# Fitting a nanobody to a response regulator domain

The target was a response regulatory domain-containing protein from the bacterium Tessaracoccus, possibly just one domain of it. Its binding site centered on a helix, with a neighboring strand and nearby loops.

Target sequence: MSPTVLVVEDDADVRSLIAFALGLDESWRVLTADSVAAALTVLESDGDVDIVLTDGQLGDGTSETVRAAAAPRPVVLLSAWADGPSANRVPETGYAVRIAKPFDPMTLSAALSSALAARSQHPDGE

Starting nanobody, the first parent sequence: QVQLQESGGGLVQPGGSLTLSCAASGYTFSDSNMGWFRQAPGKENEGVAAIFASFGLETYADSVKGRFTISRDNAKDTVYLRMNSLKPEDTAIYYCASGLLDDKNSEYKMYWGQGTQVTVSS

Modelled complex:
């Protein structure tokens, strides 16, 4: 049974690219959201989401709100390169993995699978 | 009514070449992401190559980089996979895949073809 990933990304082109890369080999059931508000609606309406992949900055807020609503599910953060202007950086704590932009779409499925597996090794890290 | 139909598979010697085609219908092809995945007997599906509607981006699995080329012809609603320097481990059923965002549904819809067999054997 394929695990379910919620992809949260406000840029339609990036969201489409990520969703397709994750769906390509049938490893994932892919849900998408274009905003914090949409992500919260998906998380509330169906408890089947196993993992969240989210951009750090969204049009109506940040990944911090999505992470809080997703708990205890693992959340993977797509972030700009860490050495950029730090004023807009999302704190790194509470995320299972950070993936730096730019990223290779063909590597996403493996990264998410590893994050999901690592969760089972650390069931109560906080 | 999205339809994808692969063709061009067959039996080929190691080191040989094939070009697979996938004809698409029932949607706006130029807006779609297109890709190929494969399933060898007893193995999990593997994404092989993708060509994205945005960014002009083409991506490949490490196992096929430098040997396979994905391309698209929007006038013919067709995606291609040119496979060179074929190896026995490339033996698989190759599937064409397509995906589009649908703003009416949070679930991202993927569509797959019926598959075409590629066999690399001496």
């Amino acid at each position: 049974m394929s695990p379910t990933v919620l992809v949260v990304e406000d840029d339609a082109d990036v969201r489409s690219l990520i969703a397709f890369a994750l769906g390509l080999d049938e490893s994932w059931r892919v849900l998408t959201a274009d905003s914090v508000a949409a992500a919260l609606t998906v998380l509330e309406s169906d408890g089947d989401v196993d993992i969240v992949l989210t951009d750090g900055q969204l049009g109506d807020g940040t990944s911090e709100t999505v992470r809080a609503a997703a708990a205890p599910r693992p959340v993977v953060l797509l972030s700009a390169w860490a050495d950029g202007p730090s004023a807009n950086r999302v704190p790194e704590t509470g995320y299972a993995v950070r993936i730096a932009k730019p990223f290779d779409p063909m590597t996403l499925s493996a990264a998410l699978s590893s994050a999901l597996a690592a969760r089972s090794q650390h069931p109560d890290g906080e | 009514q999205v339809q994808l139909q692969e063709s061009g598979g067959g039996l080929v010697q190691p080191g040989g070449s094939l070009t697979l085609s996938c004809a698409a219908s029932g949607y706006t092809f130029s807006d779609s992401n297109m890709g190929w995945f494969r399933q060898a007997p007893g193995k999990e599906n593997e994404g092989v190559a993708a060509i994205f509607a945005s960014f002009g981006l083409e991506t490949y699995a490490d196992s096929v980089k430098g040997r396979f080329t994905i391309s698209r012809d929007n006038a013919k609603d067709t995606v291609y996979l040119r496979m060179n320097s074929l190896k026995p481990e490339d033996t698989a059923i190759y599937y064409c895949a397509s995906g589009l965002l649908d703003d009416k549904n949070s679930e991202y819809k993927m569509y797959w073809g019926q598959g075409t067999q590629v066999t690399v054997s001496s």

All structures and outcomes here were predicted computationally, and none was tested experimentally. Numbering runs sequentially along each chain, with no antibody scheme, and residues belong to the nanobody unless marked as the target's.

## Mutant 1

Together, S106->G and Y108->D in CDR3 were predicted to destabilize the complex severely. S106 and Y108 had formed backbone hydrogen bonds with target strand residues T32 and V30, while the tyrosine also lay against target A19 and F20. The mutant could not be placed reliably, but aspartate would plausibly suit that nonpolar patch poorly.

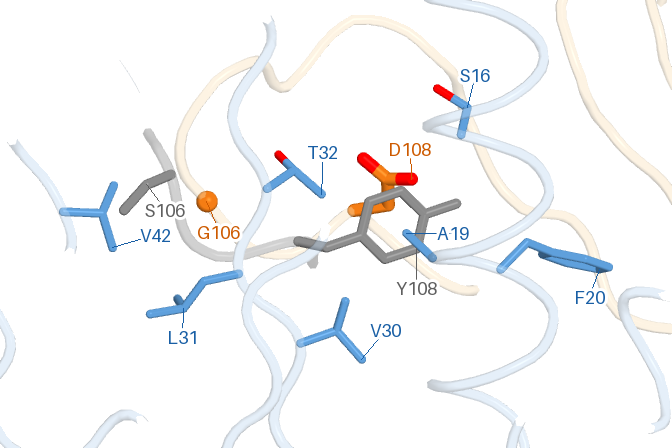
Y108->D and S106->G near target A19, F20, V30 and T32, with old side chains gray, new ones orange and target residues blue. Each close-up shows one of several predicted models, with close polar atoms joined by dashes; the text counts only contacts that most of the models share.

## Mutant 2

With F52->Y and F55->Y in CDR2, the modelled interface improved, and both substitutions entered the parent sequence. Position 52 kept target L17 and F20 but lost target P105, while position 55 kept target D13 and left target V14 and L17. These losses do not explain the gain, though the added hydroxyls may suit partly exposed positions.

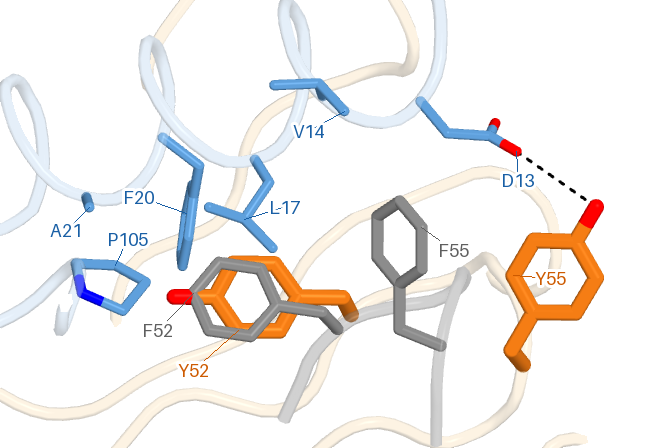
F52->Y and F55->Y near target D13, L17, F20 and P105.

## Mutant 3

Pairing the reversion Y52->F with S106->G underperformed badly in silico. Both positions kept their contacts, but elsewhere F37 lost target E26, T59 lost target M106 and A97 lost target F20, while W112 gained target L24. Packing may have loosened overall, though neither substitution could be blamed alone.

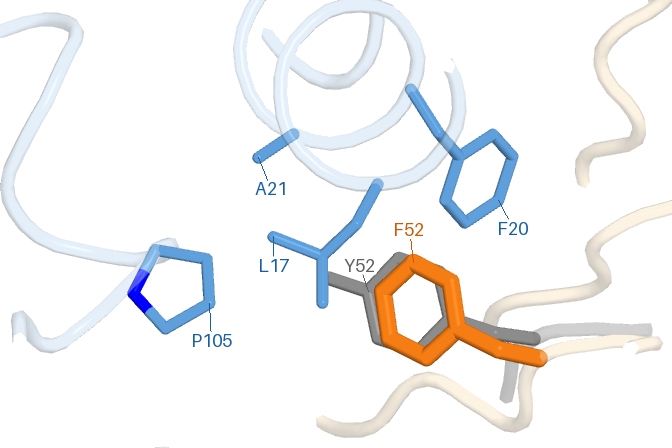
Y52->F beside target L17, F20 and P105.

## Mutant 4

Y55->F and Y108->L left predicted binding about the same, so the parent sequence stayed. F55 regained target V14 and L17. L108 retained target A19 and the backbone bond to target V30, but both it and A97 lost target F20. Gains and losses may have cancelled.

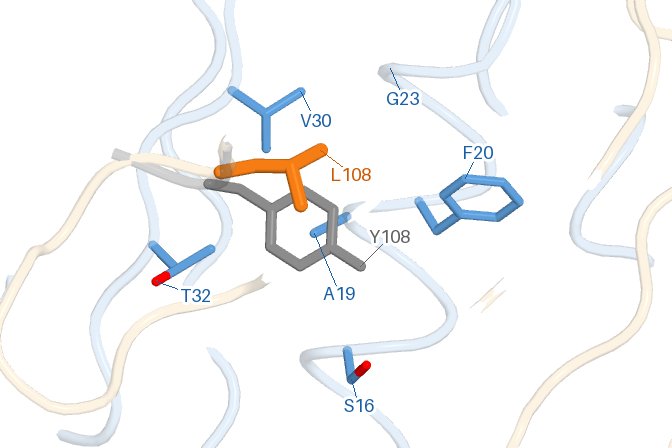
Y108->L beside target A19, F20 and V30.

## Mutant 5

The modelled interface was essentially unchanged by S54->A and S106->G. Alanine still touched target D13, without serine's hydrogen bond, and glycine preserved the backbone pairing with target T32. Neither serine hydroxyl appeared essential, which cast suspicion on Y52->F, or the combination, in mutant 3.

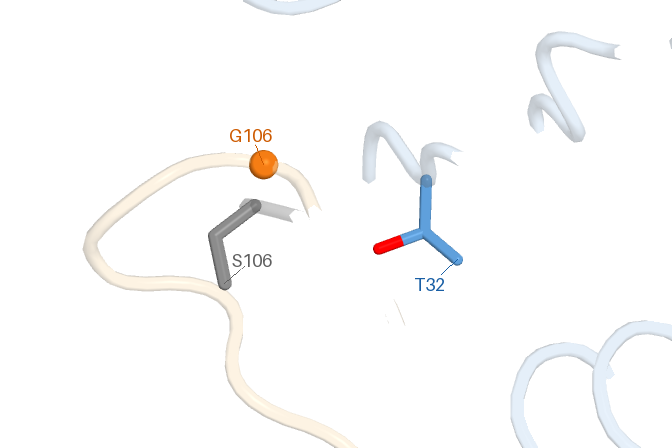
S106->G next to target T32.

## Mutant 6

Combining S106->G with Y108->L roughly matched the parent sequence in silico. Backbone bonds to target T32 and V30 survived, although positions 108 and 97 again lost target F20. Leucine's tolerance here suggested that aspartate had been the trouble in mutant 1, albeit in a different parent sequence.

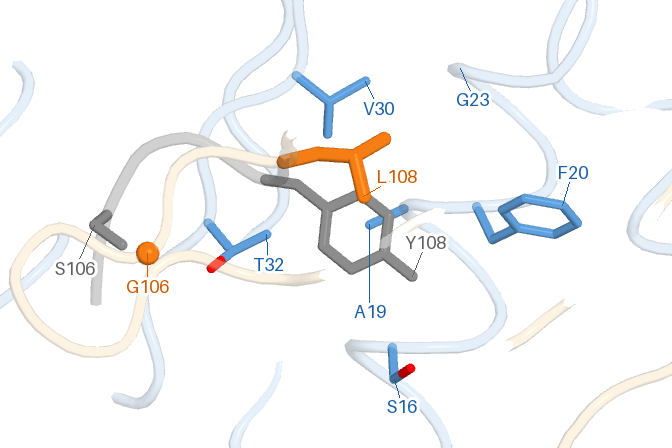
Y108->L and S106->G near target F20, V30 and T32.

## Mutant 7

A50->E and S54->R in CDR2 were predicted to weaken binding. Arginine replaced serine's hydrogen bond to target D13 with a salt bridge, and glutamate reached beyond target F20 to target A21, L24 and M106. The cost of burying a charge among those nonpolar residues probably outweighed the added contacts.

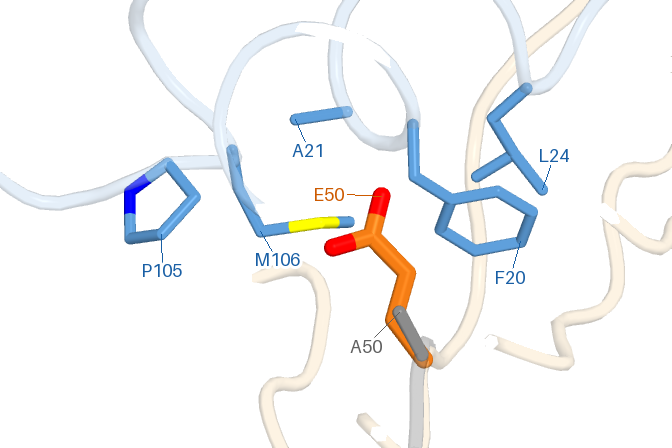
A50->E among target F20, A21, L24 and M106.

## Mutant 8

Predicted stability hardly moved with L101->I and Y108->L. L101 had only grazed target S16 in this parent sequence, whereas isoleucine rested against target R15, S16 and T32. L108 again gave up target F20, perhaps offsetting any benefit.

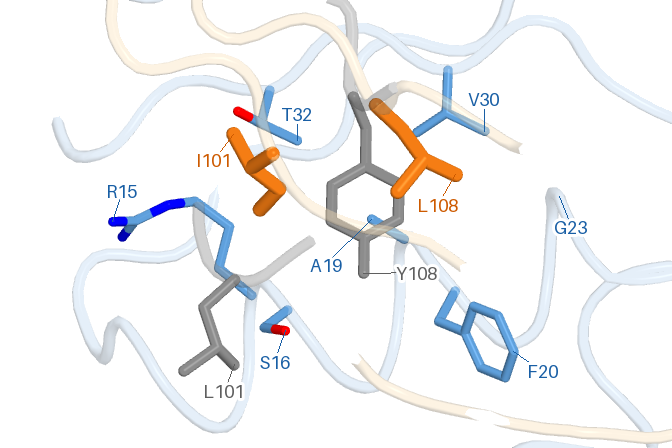
Y108->L and L101->I near target R15, S16, F20 and T32.

## Mutant 9

The modelled interface deteriorated sharply with T59->Y and M110->S. T59 had contacted target P105 and M106, and M110 had covered target F20 and G23. No dependable binding arrangement emerged. Tyrosine may have crowded the target loop, serine may have removed useful hydrophobic packing, or both.

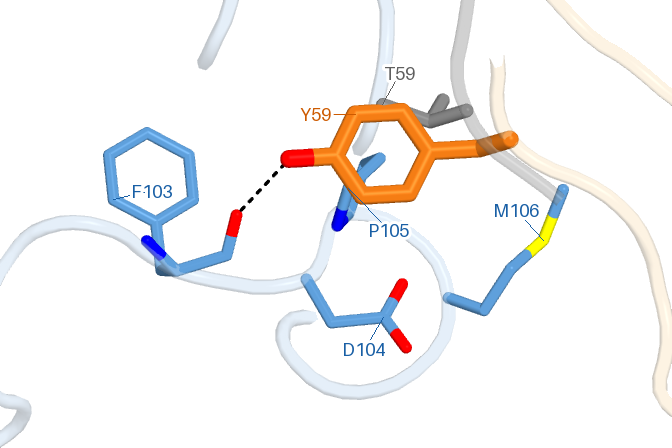
T59->Y by target F103, D104, P105 and M106.

## Mutant 10

S54->A and S106->H were predicted to strengthen binding, and both joined the parent sequence. A54 stayed against target D13 without a hydrogen bond. H106 kept the backbone pairing with target T32 and reached target V42. Nearby, L101 gained target T32 and Y108 gained target S16, while E107 lost target L31 and its salt bridge to target R29.

Mutant 5 differed only in having glycine at 106, so histidine's added packing was the likely source of the gain.

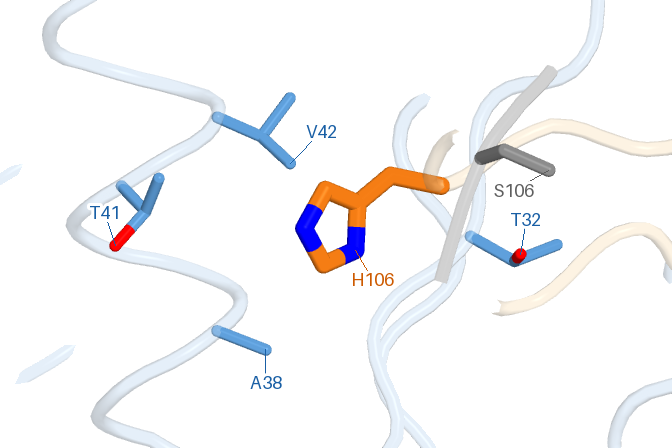
S106->H near target T32, A38, T41 and V42.

## Mutant 11

Introducing G35->W in CDR1 with Y108->Q was predicted to destabilize the complex greatly. G35 had sat just within reach of target F20 and L24, probably leaving little room for tryptophan. Glutamine also removed an aromatic ring from the target helix. With no reliable placement of the mutant, both explanations remained tentative.

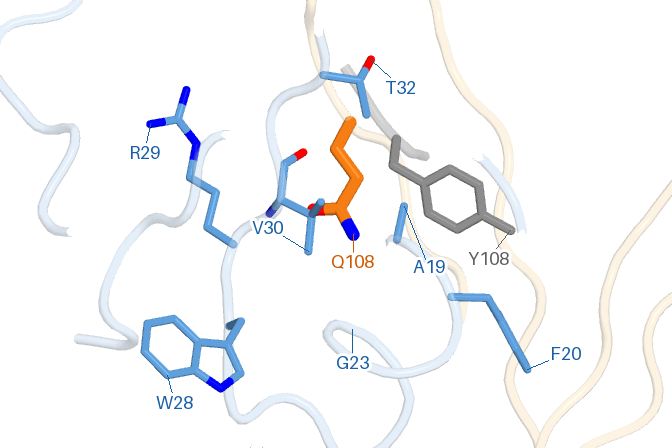
Y108->Q, overlaid on the parent sequence's pose, near target A19, F20 and V30.

## Mutant 12

G35->S with Y52->I underperformed by a wide margin in silico. Serine pressed against target F20, and isoleucine retained target L17 and F20. In the framework, however, F37 lost target D25 and E26, and N45 lost its hydrogen bond to the backbone of target D25. Extra bulk at 35 or the altered shape at 52 may have shifted the nanobody.

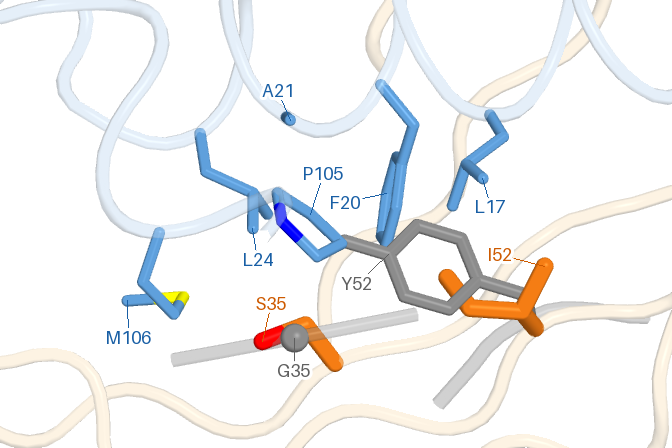
Y52->I and G35->S near target L17, F20 and L24.

## Mutant 13

With L57->V and Y108->H, the modelled interface deteriorated. The shorter valine lost leucine's faint contact with target L17. Histidine kept target A19 and F20 and the backbone bond, but no longer nestled against target S16 or V30, and L101 lost target T32. The smaller ring may have bridged helix and strand less well.

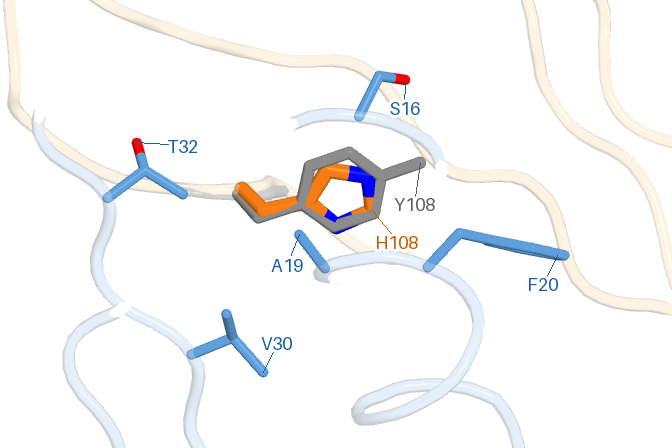
Y108->H beside target S16, A19, F20 and V30.

## Mutant 14

The CDR3 substitutions S98->F and M110->N were predicted to weaken binding substantially. Phenylalanine, like serine, merely brushed target F20, while asparagine lost most of methionine's contact with target F20 and G23. As in mutant 9, a short polar residue at 110 was a plausible cause, though never tested alone.

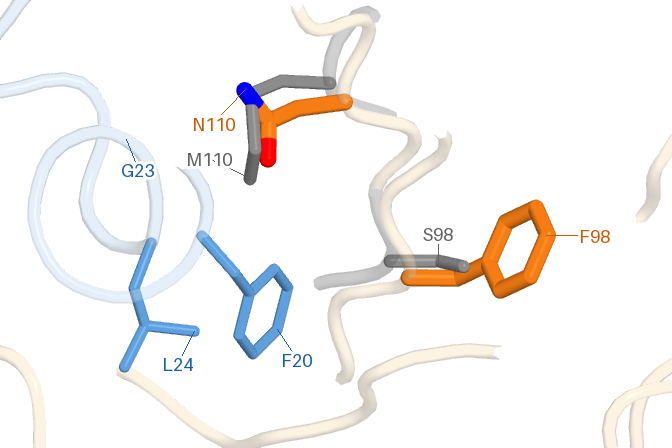
M110->N and S98->F near target F20, G23 and L24.

## Mutant 15

A mutant carrying L101->I and H106->G strongly underperformed in silico. Leucine had spanned target A12, R15, S16 and T32, but isoleucine only skimmed the last. Glycine kept the strand pairing but lost target V42, and D103 lost a salt bridge to target R15. Both new residues had been tolerated in separate earlier mutants, suggesting that these positions shaped CDR3 jointly.

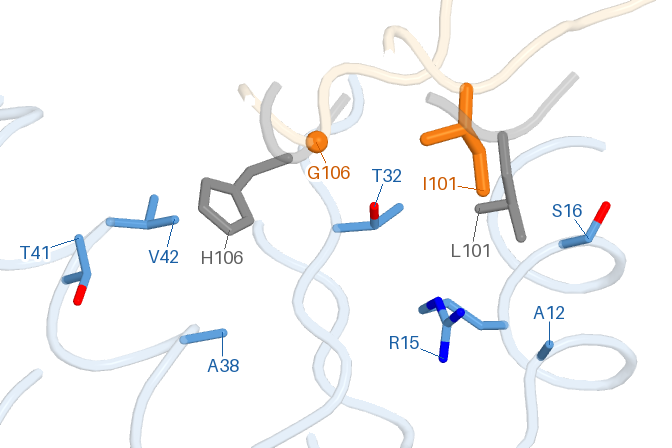
H106->G and L101->I near target R15, S16, T32 and V42.

## Mutant 16

A97->S and Y108->I made no appreciable difference to predicted binding and were not kept. Serine held on to target F20 and added a hydrogen bond to the backbone of target L24. Isoleucine preserved contact with target A19, F20 and V30 but lost target S16 and the backbone bond to target V30. A new bond from E107's backbone to target T32 may have helped compensate.

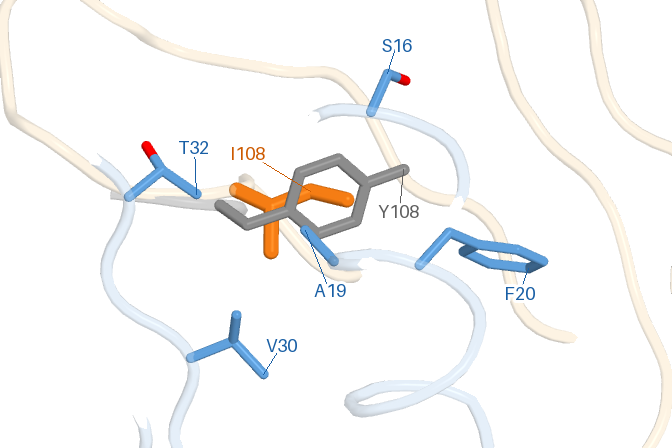
Y108->I beside target A19, F20 and V30.

## Mutant 17

G35->S and L101->K were predicted to destabilize the complex heavily. Lysine traded leucine's packing for a positive charge near target R15, probably causing repulsion. S35 pressed on target F20 and L24, and the framework contacts lost in mutant 12 vanished again, implicating the shared serine.

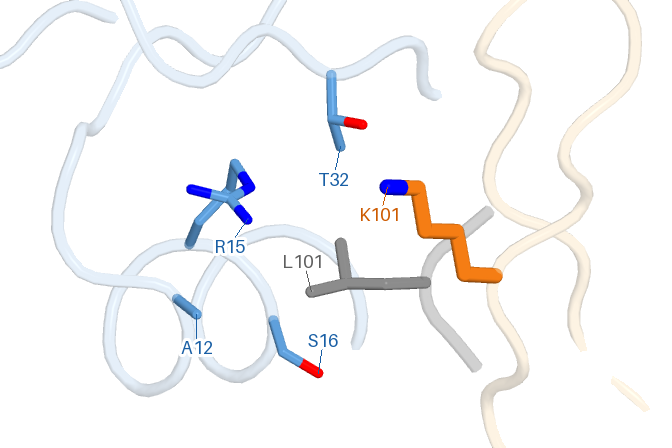
L101->K near target A12, R15, S16 and T32.

## The final design and what the target favors

Mutant 10 was the best design, carrying F52->Y, S54->A, F55->Y and S106->H. It far outperformed the starting nanobody in silico, with a confidently predicted interface.

Final sequence: QVQLQESGGGLVQPGGSLTLSCAASGYTFSDSNMGWFRQAPGKENEGVAAIYAAYGLETYADSVKGRFTISRDNAKDTVYLRMNSLKPEDTAIYYCASGLLDDKNHEYKMYWGQGTQVTVSS

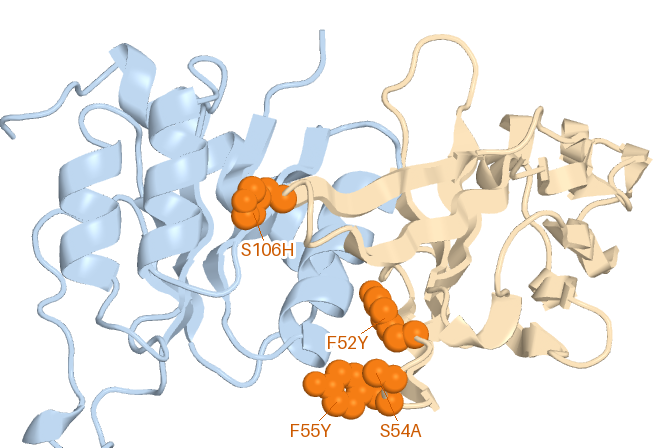
The final complex, with the target pale blue, the nanobody pale orange and side chains that differ from the start as orange spheres.

The predictions favored a largely nonpolar enclosure for target F20, built from A50, Y52, A97, Y108 and M110. Around it, N33 hydrogen-bonded to target S16, T59 met target P105 and M106, and framework residues F37, N45 and W112 held target L24 through E26. In CDR2, tyrosines at 52 and 55 were favored as a pair, and alanine sufficed at 54.

Along the target strand, the predictions favored backbone pairing from positions 106 and 108, with histidine at 106 reaching target V42 and leucine at 101 lying against the central helix. Position 108 accommodated tyrosine, leucine or isoleucine.

The features to avoid, each inferred from paired substitutions, were charge at 50, positive charge at 101, strongly polar replacements at 108 or 110, and anything larger than glycine at 35. Overall, the predictions favored close hydrophobic fit over additional charged contacts.